# Mutating a minibinder against an L,D-TPase catalytic domain-containing protein

The target was an L,D-TPase catalytic domain-containing protein from Sphingomonadaceae.

Target sequence: MNITTIETVEAKQTSTELADEAYADFVMKFDRTSLKPNSYVWDAKGASGEARVVVSLDRQMAFAYKGDSLVGAASVSTAKEGKLTPKGIFPIWLKKPMHYSSKYDNAPMPYMQMIDKYGIALHAGHNPGYPASAGCIRLPQQFAKNLYGITNLDSTVYIGA

Starting binder sequence: MEYFDKLFKKYPMSKMTTEELIALFKKEAPKLSKKMKKELLDKVLMFIEEKENAKNGNYIDLQ

This is the structural model for those sequences.
């Protein structure tokens, strides 16, 4: 399995620009500017193409695409002060319907999708809508399930500000 | 600039509802550069946030 992460200054900038564009797409498609903690929206009607994920750390939101179509958005919780959710471009290299983290707080990680070699993952988990994790990107349960169902190994995750 | 000055004269954003502000963004954004689209969205969000703060009671207008 190839675990190639790209965390250069250029990759971080690209991911931040994509996060800004995803947020604009979210406002335009779903007619709102925010999501309540642990809430999500999803509308994949007519969407086709490869899945990708865009995460905005500053907004604590994640966005799901199929091809050029935004299909969903969610409130998320990422690394709290003193911990790191990295910015850059990451592959989903491991997927499990359920995983238990021995490295991060030993909590269940439903719909786990690992993106780097250090154990940072997307997964369903406690999601207060602000940074509260040890590094993982915690998602609303149903959004995590929906996302898991459209992504593949080597699907790209962009993490920007 | 000049784009935002003209836009503000045509659309009194401080008096527009959240729904009207989103509609304005959807109307204007497709023809803007990425930079100007982000700037417009930031301004729209600023006015929406001000309305939400006013709804939540004892906020002080420090500006």
């Amino acid at each position: 399995m190839n675990i190639t992460t790209i965390e250069t200054v250029e990759a971080k900038q690209t991911s931040t620009e994509l996060a800004d564009e995803a947020y604009a797409d979210f406002v335009m498609k779903f007619d709102r500017t925010s999501l309540k903690p642990n809430s999500y929206v999803w509308d994949a009607k007519g969407a086709s193409g490869e899945a990708r994920v865009v995460v905005s750390l500053d907004r604590q939101m994640a966005f799901a695409y199929k091809g050029d179509s935004l299909v969903g958005a969610a409130s998320v919780s990422t690394a709290k002060e003193g911990k790191l959710t990295p910015k850059g471009i990451f592959p989903i290299w491991l997927k499990k319907p359920m995983h238990y983290s021995s490295k991060y707080d030993n909590a269940p990680m439903p719909y786990m999708q690992m993106i780097d070699k250090y154990g940072i993952a997307l997964h369903a988990g406690h999601n207060p809508g602000y940074p509260a994790s040890a590094g993982c990107i915690r998602l609303p349960q149903q959004f995590a399930k929906n996302l898991y169902g459209i992504t593949n190994l080597d699907s790209t995750v962009y993490i920007g500000a | 600039m000049e784009y935002f000055d003209k836009l503000f004269k045509k659309y009194p954003m401080s008096k527009m509802t959240t729904e009207e502000l989103i509609a304005l963004f959807k109307k204007e954004a497709p023809k803007l550069s990425k930079k100007m689209k982000k700037e417009l969205l930031d301004k729209v969000l600023m006015f929406i946030e001000e309305k939400e703060n006013a709804k939540n009671g004892n906020y002080i207008d420090l500006q």

None of these binders was made or assayed, and every structure and binding effect described here is a prediction.

## Helix 3 opposite target Y23 and A24

The first mutant was L41M. In the starting design, L41 on the binder's third helix rested against the ring of target Y23 and the methyl group of target A24. The mutation was predicted to be deleterious. The mutant could not be placed reliably on the target, so its contacts were unknown. Methionine is also hydrophobic, but it is unbranched and more flexible, and may have fitted this surface less snugly.

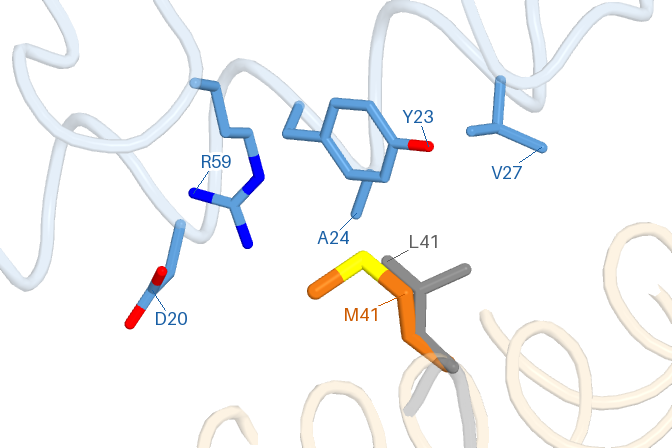
L41M is shown with the old side chain in gray, the new one in orange, and target D20, Y23, A24, V27 and R59 in blue. Only one of the repeated predictions is pictured each time, with dashes for its possible hydrogen bonds; a bond that most other predictions lack is treated as absent in the text.

L41A cut the same leucine, beside target Y23 and A24, back to a methyl group. Predicted binding was greatly reduced relative to the starting design, and no dependable arrangement of the complex emerged. Alanine suits a helix well, so the likely cost was the loss of nonpolar bulk reaching across to the target.

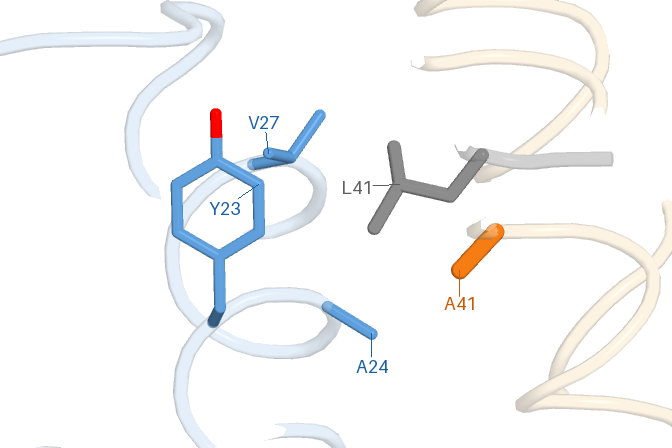
L41A is shown with target Y23, A24 and V27.

L41R replaced the leucine facing target Y23 and A24 with a long, positively charged side chain. This was a poorer predicted binder than the starting design, though the loss was smaller than with alanine. Its position on the target was uncertain. Arginine's aliphatic stem might have partly stood in for leucine, at the price of bringing a charge to a nonpolar patch.

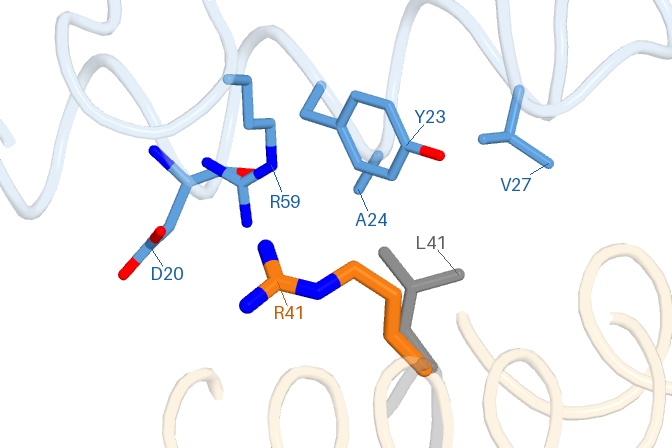
L41R is overlaid on the starting design's pose, near target D20, Y23, A24, V27 and R59.

## Around target M28, D31 and T33

K26W altered the binder's second helix. The lysine lay along target M28, donated a hydrogen bond to its backbone and formed a salt bridge with target D31. Tryptophan here was computed to be strongly unfavorable. There was no trustworthy model of its contacts, but a rigid, neutral indole cannot form the salt bridge and would probably struggle to reach the same backbone oxygen.

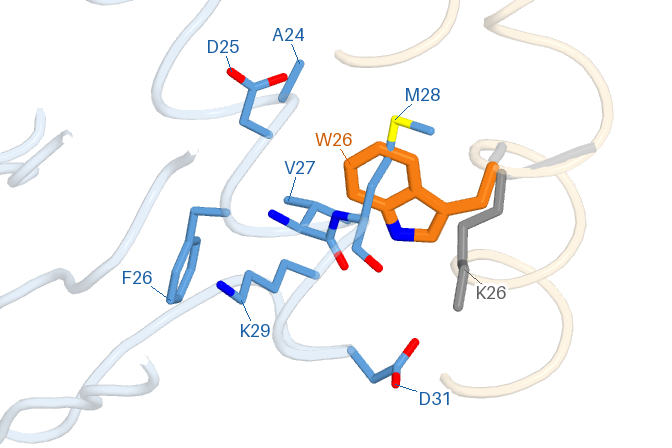
K26W is overlaid on the starting design's pose, with target residues including V27, M28, K29 and D31.

L45F put an aromatic ring on helix 3, where the binder's leucine touched target Y23 and T33. It was predicted to be very harmful, and the starting design remained the best design so far. The modelling did not settle on a bound structure. A nearby tyrosine can offer aromatic stacking, but only if there is room, and phenylalanine may have been too large.

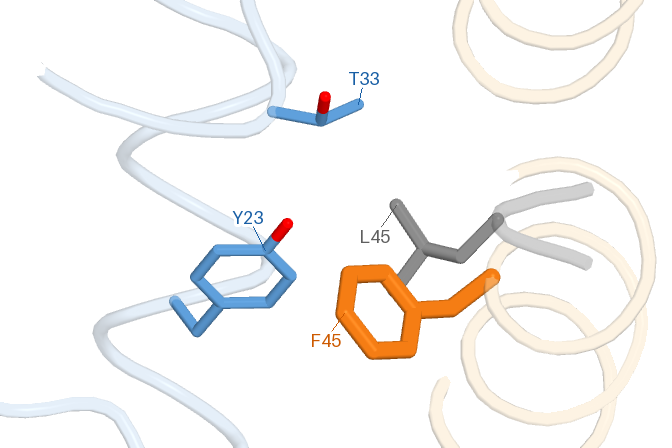
L45F is shown with target Y23 and T33.

## The acidic patch at target D20 and E21

K34R+K38H changed two lysines on binder helix 3. K34 had leaned against target E21 and formed a salt bridge with it, while K38 had contacted target D20. Predicted binding was greatly improved, and both mutations were carried forward in the best design so far.

R34 kept the salt bridge, and H38 kept the contact with target D20 while adding a hydrogen bond to E21. Elsewhere, binder K37 gained a salt bridge to target E21, binder K26 came to rest against target D31, and binder F25 lost contact with target A24. A richer polar network around E21 was a plausible source of the gain, although the credit could not be divided between the two mutations.

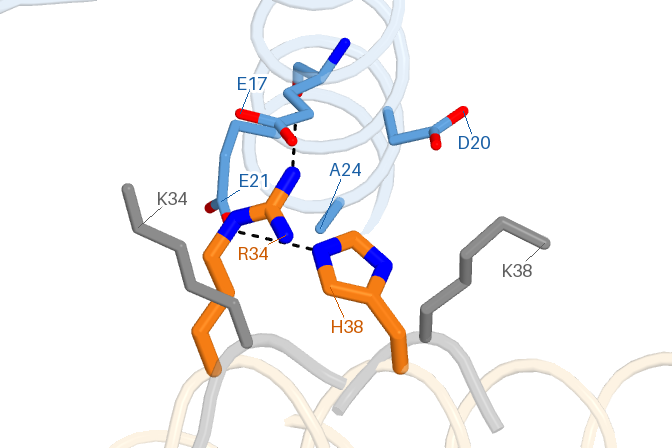
K34R+K38H is shown with target E17, D20, E21 and A24.

## Helix 2 opposite target V27 and M28

F25D placed a carboxylate where the binder's phenylalanine covered target V27 and M28. The result was a much poorer predicted binder than the best design so far, with no credible placement on the target. Aspartate probably could not cover these hydrophobic side chains, and burying its charge against them would have been costly.

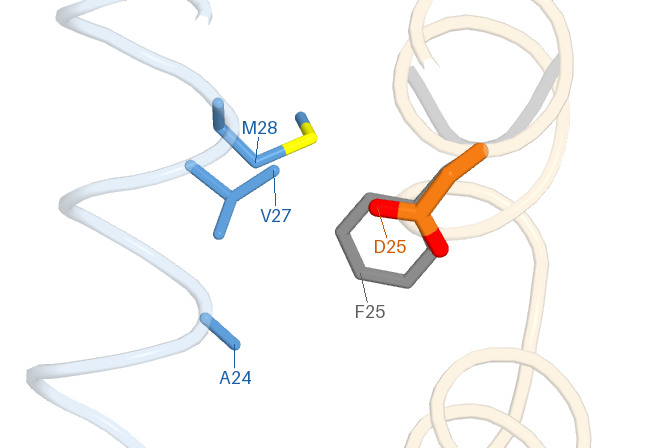
F25D is overlaid on the earlier design's pose, beside target A24, V27 and M28.

P30I replaced a proline in binder helix 2 that sat against target M28. The mutation was computed to be unfavorable. Despite its greater size, isoleucine only grazed M28. Proline's ring may have set a local backbone shape that brought this position up to the target, something added hydrophobicity would not replace.

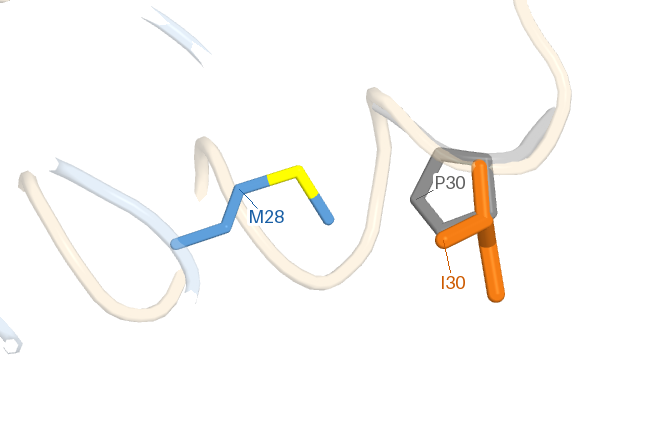
P30I is shown with target M28.

## Helix 3 opposite target Y23 and T33

L45V shortened the binder leucine that touched target Y23 and T33. It was predicted to be beneficial, and the best design so far became K34R+K38H+L45V. Valine reached the same target residues. Binder P30 lost its contact with target M28, and binder K26 no longer pressed against target D31, though their salt bridge remained. These contacts did not explain the gain. Given the phenylalanine result, a smaller side chain may have let the helix seat more comfortably.

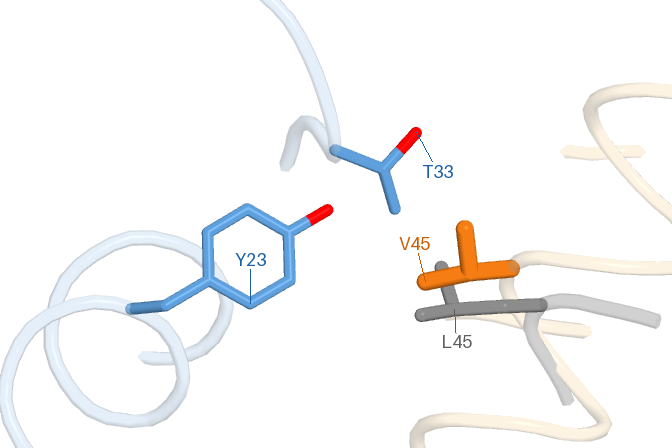
L45V is shown with target Y23 and T33.

V45I added one carbon to that valine, next to target Y23 and T33. Predicted binding was sharply reduced, so valine stayed. Isoleucine touched the same residues, and again the contacts offered no explanation. Since valine and isoleucine both branch at the beta carbon, branching alone was unlikely to be valine's advantage. Limited space was a reading consistent with all four residues seen here.

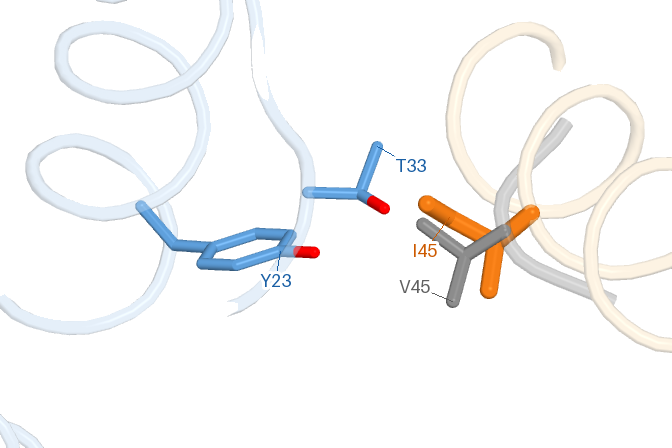
V45I is shown with target Y23 and T33.

## Along the target helix from E17 to M28

H38E introduced an acid where the binder's histidine contacted target D20 and E21 and hydrogen-bonded to the latter. It was predicted to be strongly deleterious. The modelled complex was too uncertain to inspect, but repulsion between the glutamate and those target carboxylates was the likely cause.

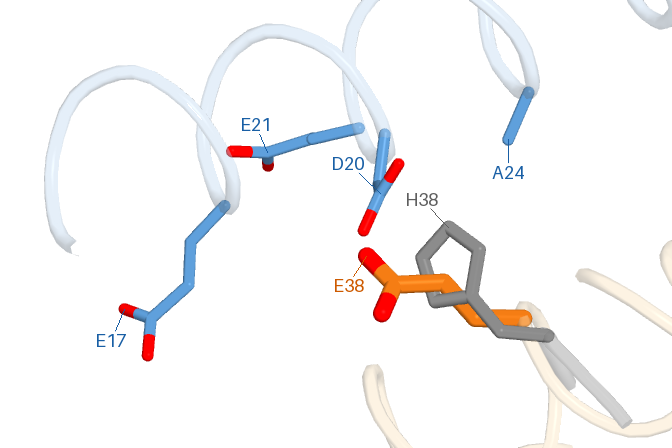
H38E is shown with target E17, D20, E21 and A24.

L41S put a small polar residue in place of the binder leucine, which in the best design so far touched target V27 as well as Y23 and A24. This mutant was a far poorer predicted binder, and it found no well-defined position on the target. Like alanine, serine presumably left the patch uncovered, and it is also less at home in a helix.

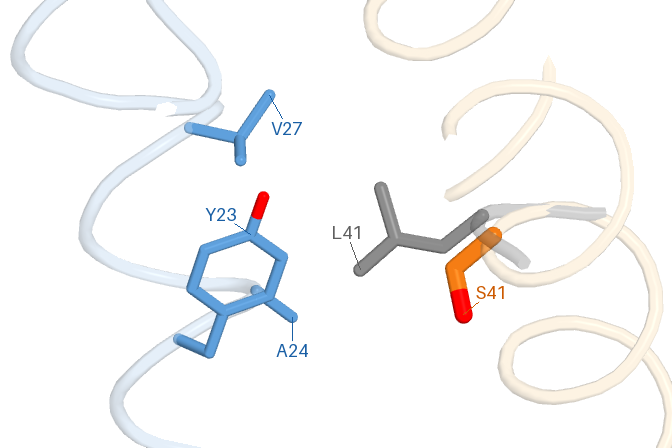
L41S is overlaid on the earlier design's pose, beside target Y23, A24 and V27.

R34P+H38K put proline at binder position 34 and restored the original lysine at 38. R34 had lain against target E17 and E21, with a hydrogen bond to the E17 backbone and a salt bridge to E21. H38 had touched target D20 and E21 and hydrogen-bonded to E21. Together the mutations were predicted to be harmful. P34 made no persistent contact with the target, and K38 touched only D20. The loss of the polar links to E17 and E21 probably accounted for the decline.

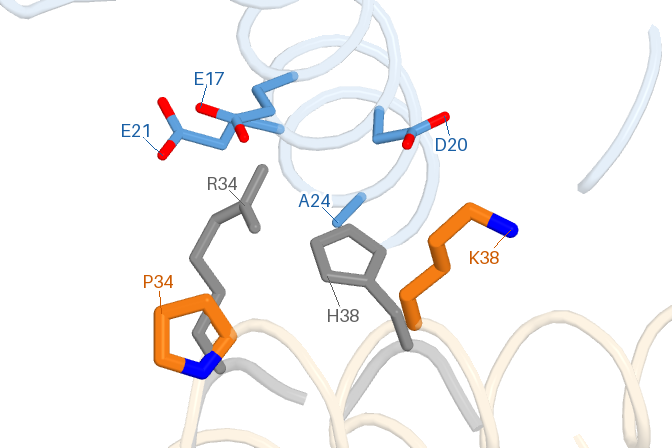
R34P+H38K is shown with target E17, D20, E21 and A24.

L41K exchanged the binder leucine over target Y23, A24 and V27 for lysine. It was computed to be highly unfavorable, and no reliable contacts could be assigned. A flexible chain ending in a charge was probably a poor match for this nonpolar surface. Arginine had cost less, but it had been tried in the starting design, so the two were not directly comparable.

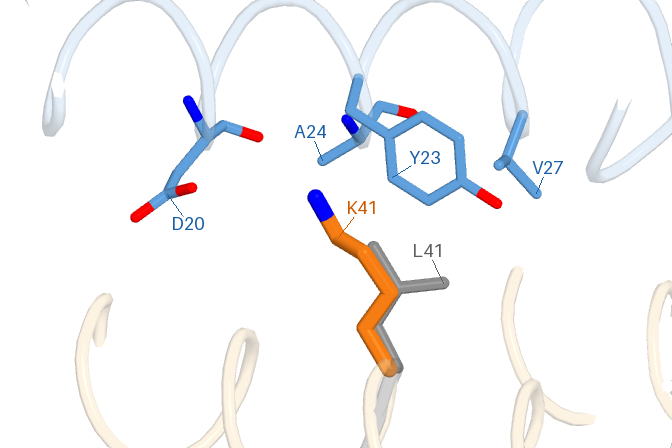
L41K is overlaid on the earlier design's pose, near target D20, Y23, A24 and V27.

K26R+L41V made a conservative change on each of binder helices 2 and 3. K26 had engaged target M28, including its backbone, and paired with target D31, while L41 had covered target Y23, A24 and V27. Predicted binding was severely reduced, and the bound geometry was unresolved. Valine may have been too short, or arginine may have disturbed the bonds that lysine made. Neither mutation was tried alone, so neither could be singled out.

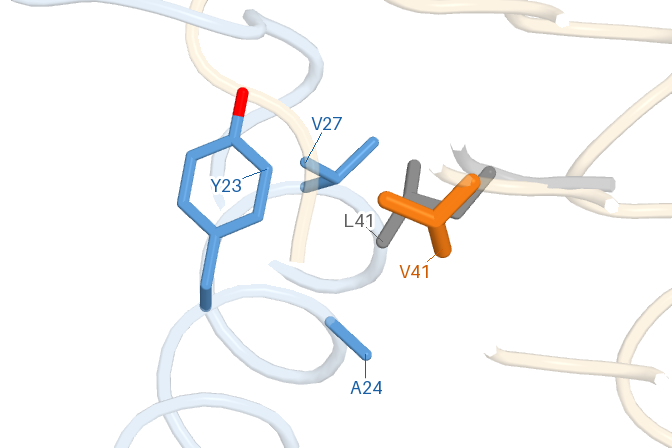
L41V is shown with the mutant overlaid on the earlier design's pose, beside target Y23, A24 and V27.

R34P by itself kept binder H38 and replaced the arginine that bonded to the backbone of target E17 and the carboxylate of target E21. It was predicted to be strongly deleterious. Proline again had no lasting contact with the target, consistent with a substantial role for arginine, although proline's backbone constraints could also have contributed. The loss was larger than for R34P+H38K, so alongside P34, lysine at 38 appeared preferable to histidine. Restoring a positive charge near the acidic patch may have partly compensated for the missing arginine.

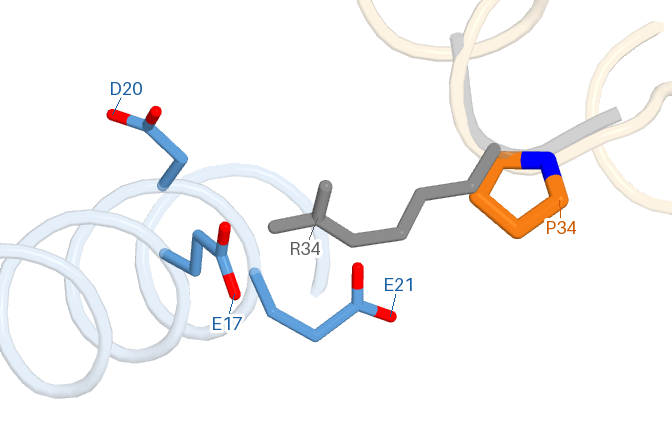
R34P is shown with target E17, D20 and E21.

## The interface as a whole

The best design overall was K34R+K38H+L45V, a far better predicted binder than the starting design, with a confidently modelled interface.

Final binder sequence: MEYFDKLFKKYPMSKMTTEELIALFKKEAPKLSRKMKHELLDKVVMFIEEKENAKNGNYIDLQ

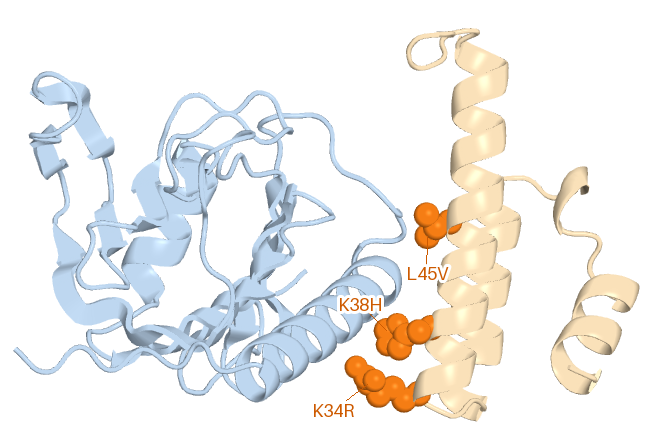
The final complex is shown with the target in pale blue, the binder in pale orange, and the side chains changed by K34R+K38H+L45V as orange spheres.

The predictions favored a hydrophobic center with polar contacts on either side. In the center, binder L41 covered target Y23, A24 and V27, and binder F25 covered target V27 and M28. Leucine at 41 was preferred to smaller, more flexible or charged residues, and the aromatic ring at 25 to aspartate. At binder position 45, against target Y23 and T33, compact valine was preferred to leucine, isoleucine and phenylalanine.

On one side, the predictions favored lysine over a bulky aromatic at binder position 26, where it reached both the target M28 backbone and D31. Nearby, binder I22 touched target D31 and R32 but was never varied, and proline at binder position 30 fared better than isoleucine.

On the other side, target E17, D20 and E21 were best met by positive charges and hydrogen-bond donors, supplied by binder R34, K37 and H38, though the choice between histidine and lysine at 38 may depend on the residue at 34. The predictions argued against facing this acidic patch with a carboxylate at 38 or a proline at 34.